# A nanobody against a Streptomyces DUF4097 protein

The target was a DUF4097 family beta strand repeat-containing protein from Streptomyces.

Target sequence: MPTIRLIEAFVTLPAGSSLAVVTTSADTTVYGDLARLSVHSVSGDVTAQTVRVLETDTTSGDIAAETVTGELAARSVSGDVQVFSYQGDTANATTVSGDISLSATAQATGFITANSVSGDVHVTGAGHLTPRVHSVSGYALAH

Starting nanobody, numbered sequentially along its chain: EVQLVESGGGVVQPGGSLRLSCVASRISVSKNAMAWYRQTPGNQRDWLATILKSGKLMYADSVKGRFTVSRDNAKNTVYLQMNSLRPEDTALYYCRDVKYNYWGQGTLVTVSS

The two are predicted to dock like this:
Amino acid sequence: MPTIRLIEAFVTLPAGSSLAVVTTSADTTVYGDLARLSVHSVSGDVTAQTVRVLETDTTSGDIAAETVTGELAARSVSGDVQVFSYQGDTANATTVSGDISLSATAQATGFITANSVSGDVHVTGAGHLTPRVHSVSGYALAH
Amino acid sequence: EVQLVESGGGVVQPGGSLRLSCVASRISVSKNAMAWYRQTPGNQRDWLATILKSGKLMYADSVKGRFTVSRDNAKNTVYLQMNSLRPEDTALYYCRDVKYNYWGQGTLVTVSS
């Protein structure tokens, strides 16, 4: 009896497309530029290169983006949230035990809110903004 | 304080290979996302490759298929294996700890005939 142990889907989209993905455990990996990426997963990781609007919700999957240019809305229970270059106008990141790291550039505007219960929260490059960072029992720092 | 020390740069002919190393101290490379960047004079640093905490890998289009990032947790070291090198790969190569945003001092790679 044949068994399929791993199924991978490869999709090519025009630059500036939008994509919505719902998985249980499959990872989502995006190269190139999207206007919107929306991912809902239990344990699947989300990795993206450049996205204007990143909207993600995981239980244990990690969320990583090289560049977010407009809006970040990321929620996880135990997965980490990492944005290497944030240039947007609204960021909200919330975890229970996952860590949050967000490196803002000079182009970033508006509001950055990052909260965890026990994860560490680091927002860097946001000296021109007033980020709201908090962790109940973890370490929280904005500078 | 976190320290990242790159090594393995040098001069190589087009088509050649080099392996860069980044030894980390005071952080664990298995518990942070680690990334490689490069910089040519007068330009901003370009992202090349990332290895996430989970071990998941990401590559920029310009190096995909030619470069491979990996890590050795016992040696607390991240590697960049560079194959099929081209003159446009000539740059100063940096390792970065993404969580705390620390950078190494860089190692120079020159690809010339």

All structures and binding outcomes described here were computed predictions, and none came from an assay.

## CDR3 and the surface around target F84

Step 1 made S54->G in the binder's CDR2 and V98->G in its CDR3. S54 had grazed target D45 and D62, while V98 had rested against target F84. The predicted interface was far better than the starting one, and this variant became the parent, the design on which further mutations were made.

G54 held no steady contact, but the G98 backbone hydrogen-bonded to target S101. Binder A33 and A35 settled against target F84, and binder K53 formed a salt bridge with target D62. Removing the valine may have let the surfaces fit more closely, although neither mutation was tested alone.

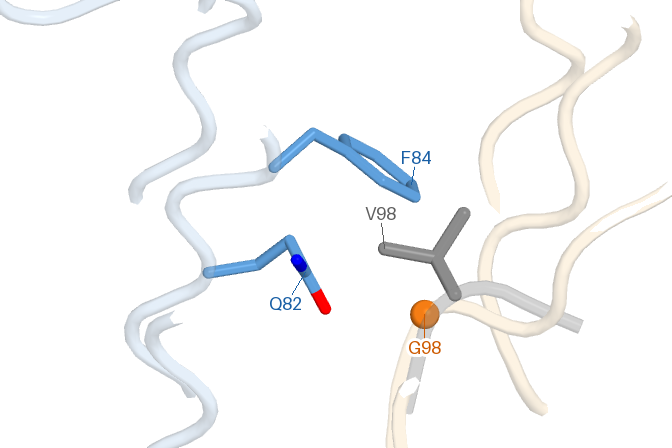
V98->G is shown with the old residue in gray, the new one in orange, and target Q82 and F84 in blue. The close-ups each come from a single predicted structure, whose polar contacts are dashed; a bond that most other predictions lack is treated as absent in the text.

Step 2 combined Y100->H and N101->T in CDR3. Y100 had lain against target H122, and N101 had hydrogen-bonded to target S101 and T124 while touching target S103. Predicted affinity appeared far lower than the parent's, and the pair was dropped. The variant could not be placed reliably, so any role for the smaller ring or shorter polar side chain remained a guess.

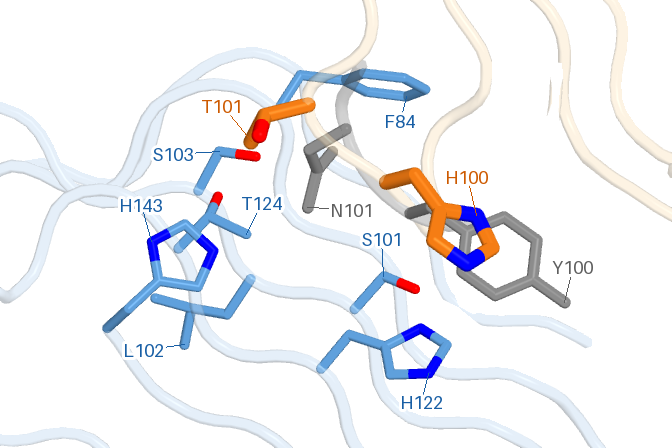
Y100->H and N101->T are shown with target S101, S103, H122 and T124.

Step 3 introduced L57->F in CDR2 with D97->Y and G98->Y. The L57 and G98 backbones had bonded to target Y31 and S101, respectively, and D97 had brushed target F84. In a word, the prediction was worse, and by a wide margin.

F57 only skimmed target Y31, and Y97 found no lasting partner. Y98 made extensive contacts with target Q82, V83, F84, S101 and S103, yet binder A35 lost target F84 and binder Y37 lost its hydrogen bond to target E66. The bulky ring may have gained its contacts at the expense of the wider fit.

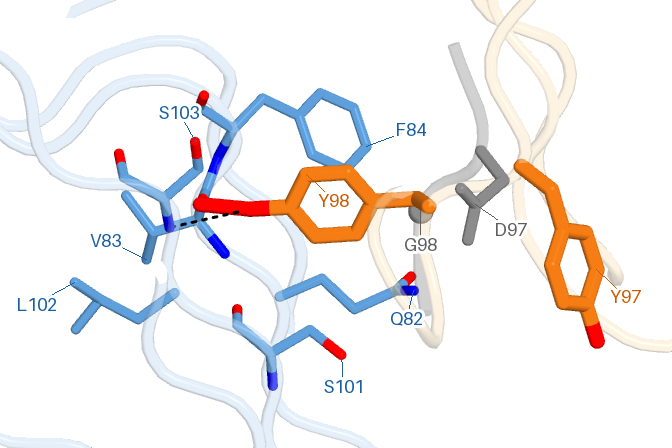
G98->Y and D97->Y are shown with target Q82, V83, F84, S101 and S103.

Step 4 tried A35->I in CDR1 with R96->W and Y100->L in CDR3. A35 and R96 had both touched target F84, with R96 also bonding to that residue's backbone and to target S103. Y100 had met target H122. The mutations were predicted to make a much looser binder than the parent. No dependable binding geometry emerged. Larger side chains could have crowded target F84, but the loss of Y100 might equally have mattered.

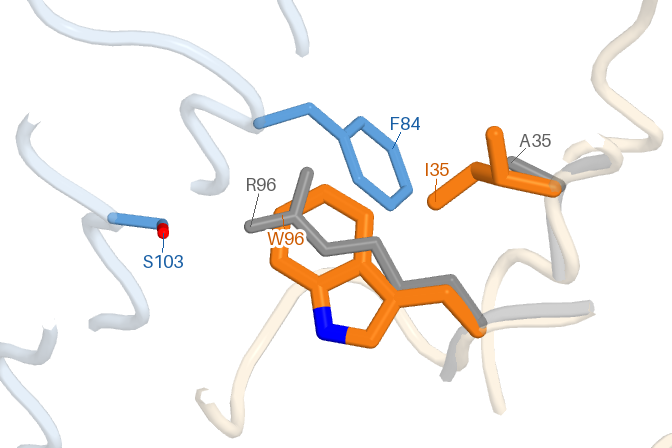
R96->W and A35->I are laid onto the parent's pose beside target F84 and S103.

## The CDR2 face and its neighbouring loops

Step 5 made S28->D in CDR1, M58->F in CDR2 and K99->T in CDR3. S28 had lacked a steady partner, and M58 had lain across target Y31, T47, A48 and Q49. K99 had formed salt bridges with target D99 and D120 and a backbone hydrogen bond to target S101. Set against the parent, the variant showed superior predicted binding, and all three mutations were carried forward.

D28 still made no steady contact, F58 extended its patch to target T29, and T99 leaned on target H122. Binder A33 reached target Q82, while binder K53 switched from target D62 to target D99. Broader packing or the rearranged charges may have helped, but their effects could not be separated.

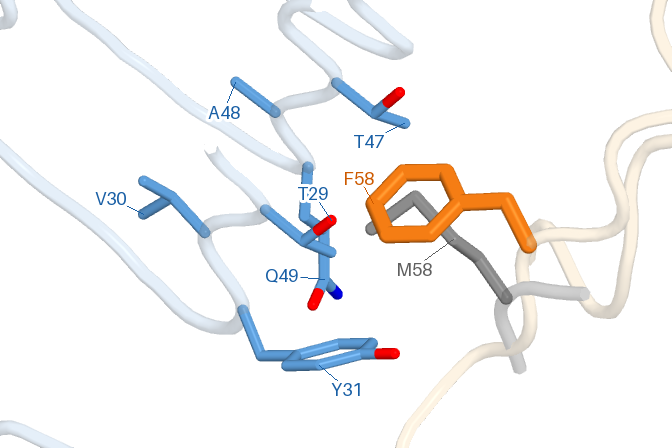
M58->F is shown with target T29, Y31, T47, A48 and Q49.

Step 6 paired K56->H in CDR2 with G98->V. K56 had formed a salt bridge with target D27 and a hydrogen bond with target T47, and in this parent the G98 backbone had bonded to target Q82. With these mutations built in, the target was expected to find the nanobody a far looser partner. Its position on the target was uncertain. Histidine, mostly uncharged at neutral pH, probably replaced lysine poorly, and valine restored the bulk removed earlier.

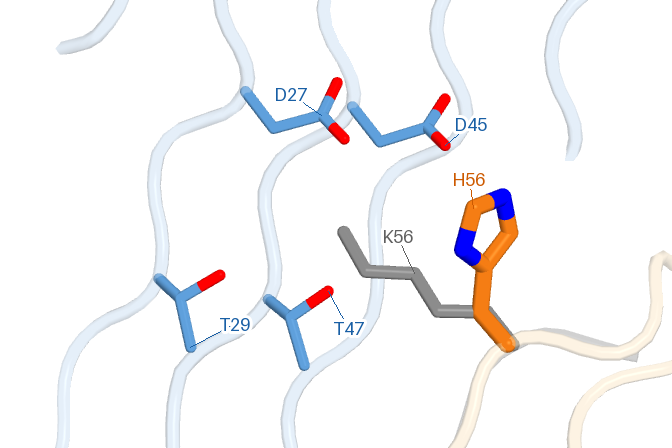
K56->H is laid onto the parent's pose near target D27, T29, D45 and T47.

Step 7 combined T50->S and F58->H in CDR2 with R96->G. T50 and R96 had pressed against target F84, and F58 had covered the patch around target T47. The modelled interface was far poorer than the parent's. There was no trustworthy structure to inspect, but each replacement was smaller, so lost packing was a plausible cause.

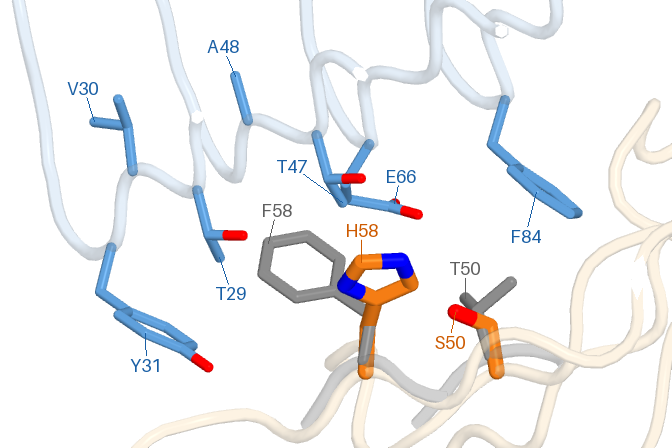
F58->H and T50->S are overlaid on the parent's pose with target Y31, T47, E66 and F84.

Step 8 tried F58->L and G98->E, replacing the ring over target Y31 and T47 and the glycine bonded to target Q82. Affinity seemed much lower than the parent's in the prediction. The binding arrangement was unresolved. Glutamate may have been too large, or unwelcome on an acidic target, and branched leucine may also have fitted badly.

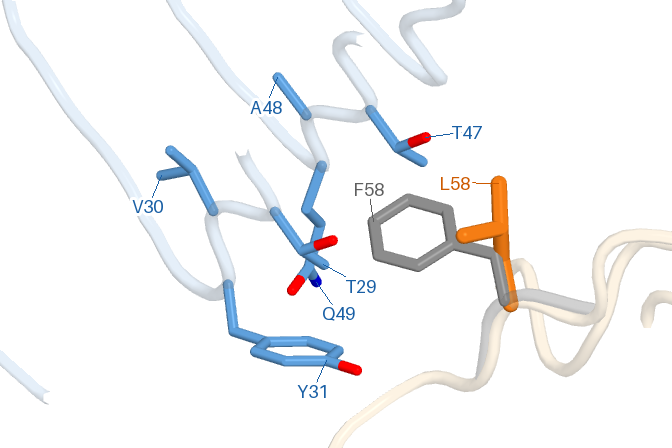
F58->L is overlaid on the parent's pose with target T29, Y31, T47 and Q49.

Step 9 made A35->E and T50->W, at positions that had both touched target F84. The short verdict on predicted binding was far worse. No convincing complex was obtained. A charge and a large ring beside the target's phenylalanine probably disrupted a space suited to small, neutral side chains.

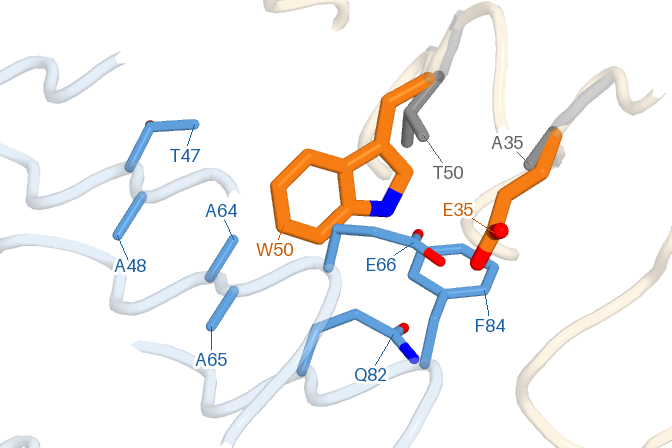
T50->W and A35->E are placed on the parent's pose with target A64, E66, Q82 and F84.

Step 10 introduced Y100->A and N101->S. Y100 had rested on target H122, and N101 on target S103 and T124. By prediction, the pair made the binder much looser than the parent. The new contacts could not be established, though the shorter side chains may have failed to reach these strands.

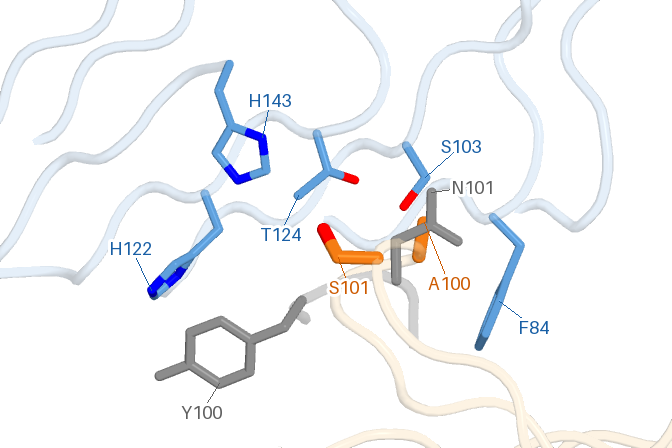
Y100->A and N101->S are placed on the parent's pose with target S103, H122 and T124.

## CDR2, target T47 and the nearby aspartates

Step 11 applied F58->M, G98->V and T99->K, each restoring a starting residue. F58 had covered the target T47 patch, G98 had bonded to target Q82, and T99 had touched target H122. Compared with the parent, computed binding was far inferior.

M58 touched target T47 and Q49, and K99 regained its salt bridges. V98 again sat on target F84, while binder A33, A35 and Y37 lost their packing against target Q82, F84 and E66, respectively. Valine was the likeliest cause, because M58 and K99 had both been present in the successful step 1 design.

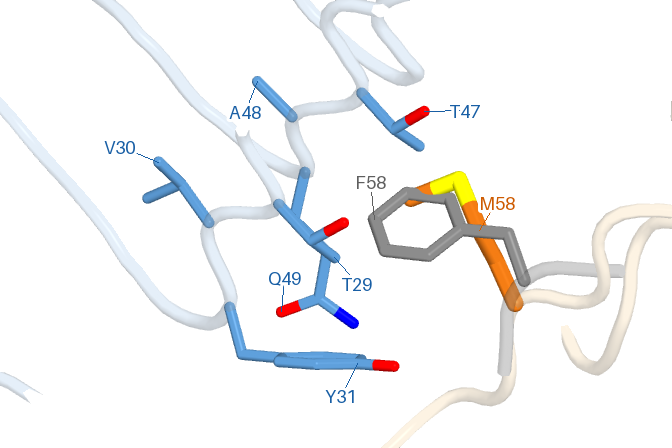
F58->M is shown with target T29, Y31, T47 and Q49.

Step 12 paired G54->K with F58->M. G54 had made no steady contact, whereas F58 had spanned target T29, Y31, T47, A48 and Q49. With this pair in place, the target was predicted to find the nanobody a tighter partner, and the variant became the parent.

K54 lay against target D62 and formed a salt bridge with it. M58 kept only target T47, but the backbone of binder Y59 bonded to target Q49, and binder K64 met target Y31. The added charge pair was a plausible source of the gain, though it was not isolated. Phenylalanine at position 58 was evidently dispensable.

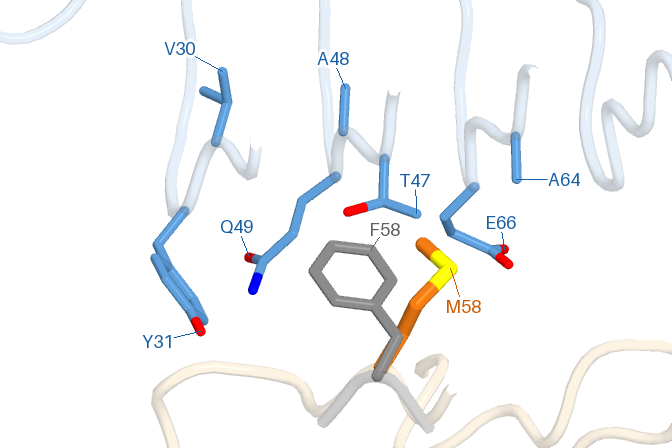
F58->M is shown with target Y31, T47, Q49, A64 and E66.

Step 13 made L52->S in CDR2 with R96->S. L52 had rested on target A64, and R96 had both touched target F84 and bonded to its backbone. The predicted interface fell far below the parent's. The variant had no reliable placement; serine was probably too short and polar to stand in for either residue.

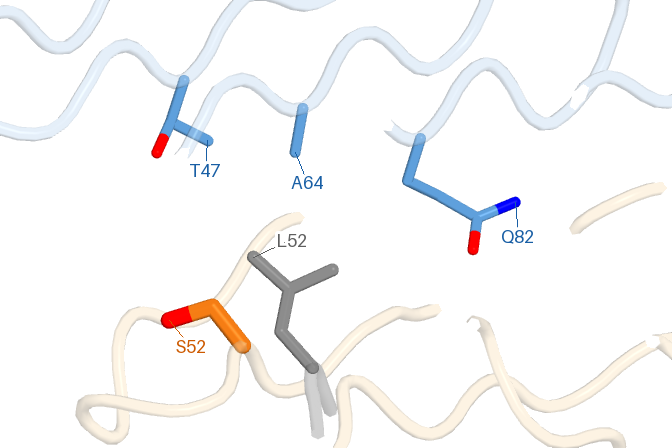
L52->S is shown with target T47, A64 and Q82.

Step 14 combined L52->Q and K56->R. L52 had met target A64, while K56 had paired with target D27 and D45 and touched target T47. Seemingly, predicted affinity was lower than the parent's.

R56 kept the salt bridges, but Q52 only grazed target A64 and Q82. Binder M58 gained contacts, while binder Y59 and K64 lost their hydrogen bonds to target Q49 and Y31. Weaker nonpolar packing at position 52 would fit step 13 too, although arginine could have contributed.

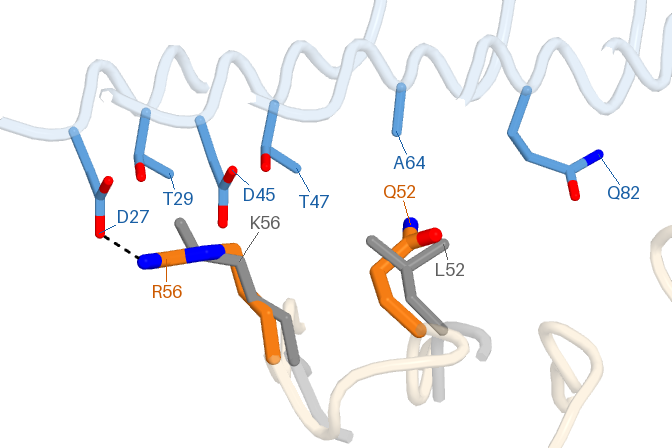
K56->R and L52->Q are shown with target D27, D45, T47 and A64.

## CDR3 beside target Q82, H122 and T124

Step 15 tried G98->N and N101->D. The G98 backbone had bonded to target Q82, and N101 had touched target T124. Summed up briefly, predicted binding was much worse.

D101 still touched target T124 and hydrogen-bonded to it. N98 sat on target F84, and binder A33, A35 and Y37 lost the same packing as in step 11. That polar asparagine echoed nonpolar valine suggested a problem of size at position 98.

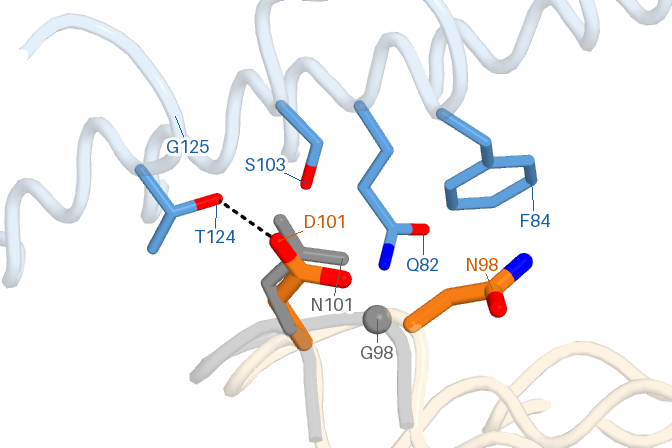
G98->N and N101->D are shown with target Q82, F84, S103 and T124.

Step 16 introduced M58->S, G98->V and Y100->F, whose old residues had contacted target T47, Q82 and H122, respectively. Together they were expected to make a far looser binder than the parent. No clear arrangement emerged to explain it. Valine was again a suspect, but shortening M58 or removing the tyrosine hydroxyl could also have mattered.

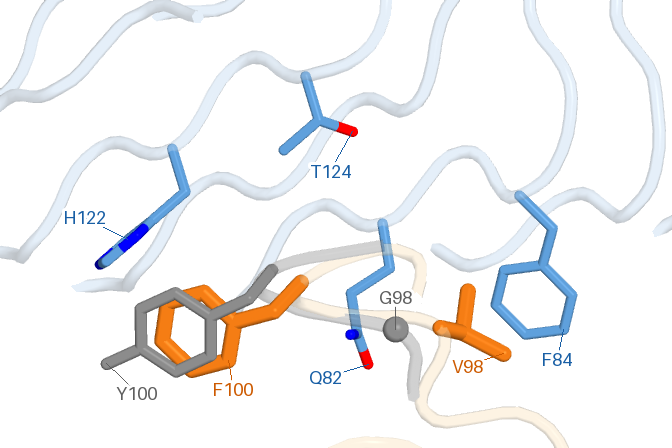
G98->V and Y100->F are shown with target Q82, F84, H122 and T124.

## The whole interface

The best design came from step 12 and was predicted to bind far better than the start. It carried S28->D, S54->K, V98->G and K99->T, with position 58 back at methionine.

Final sequence: EVQLVESGGGVVQPGGSLRLSCVASRIDVSKNAMAWYRQTPGNQRDWLATILKKGKLMYADSVKGRFTVSRDNAKNTVYLQMNSLRPEDTALYYCRDGTYNYWGQGTLVTVSS

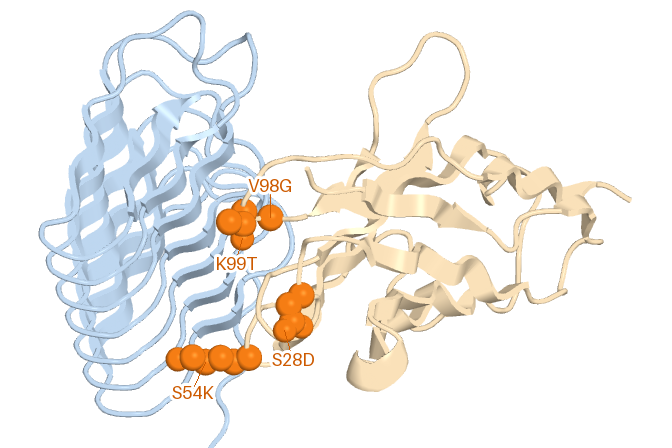
The final complex is shown with the target in pale blue, the binder in pale orange, and side chains that differ from the start as orange spheres.

The predictions favored a close fit around target F84, supplied by the binder's small A33, A35 and T50 and its long, hydrogen-bonding R96. They also favored glycine at binder position 98, with its backbone bonded to target Q82. Every variant that put a side chain back there fared far worse, though always alongside other mutations.

In CDR2, they favored positive charges facing aspartates: K53 with target D80 and D99, K54 with target D62, and K56 with target D27 and D45. Nonpolar L52 suited target A64, and methionine or phenylalanine at position 58 suited target T47. Framework Y37 and W47, never mutated, held target E66, while binder T99, Y100 and N101 covered target H122 and T124.

The predictions disfavored combinations that brought bulk or negative charge beside target F84, put polar residues at binder positions 52 or 58, or replaced binder K56, R96, Y100 or N101. Above all, they favored leaving room for target F84 over adding contacts that disturbed the fit around it.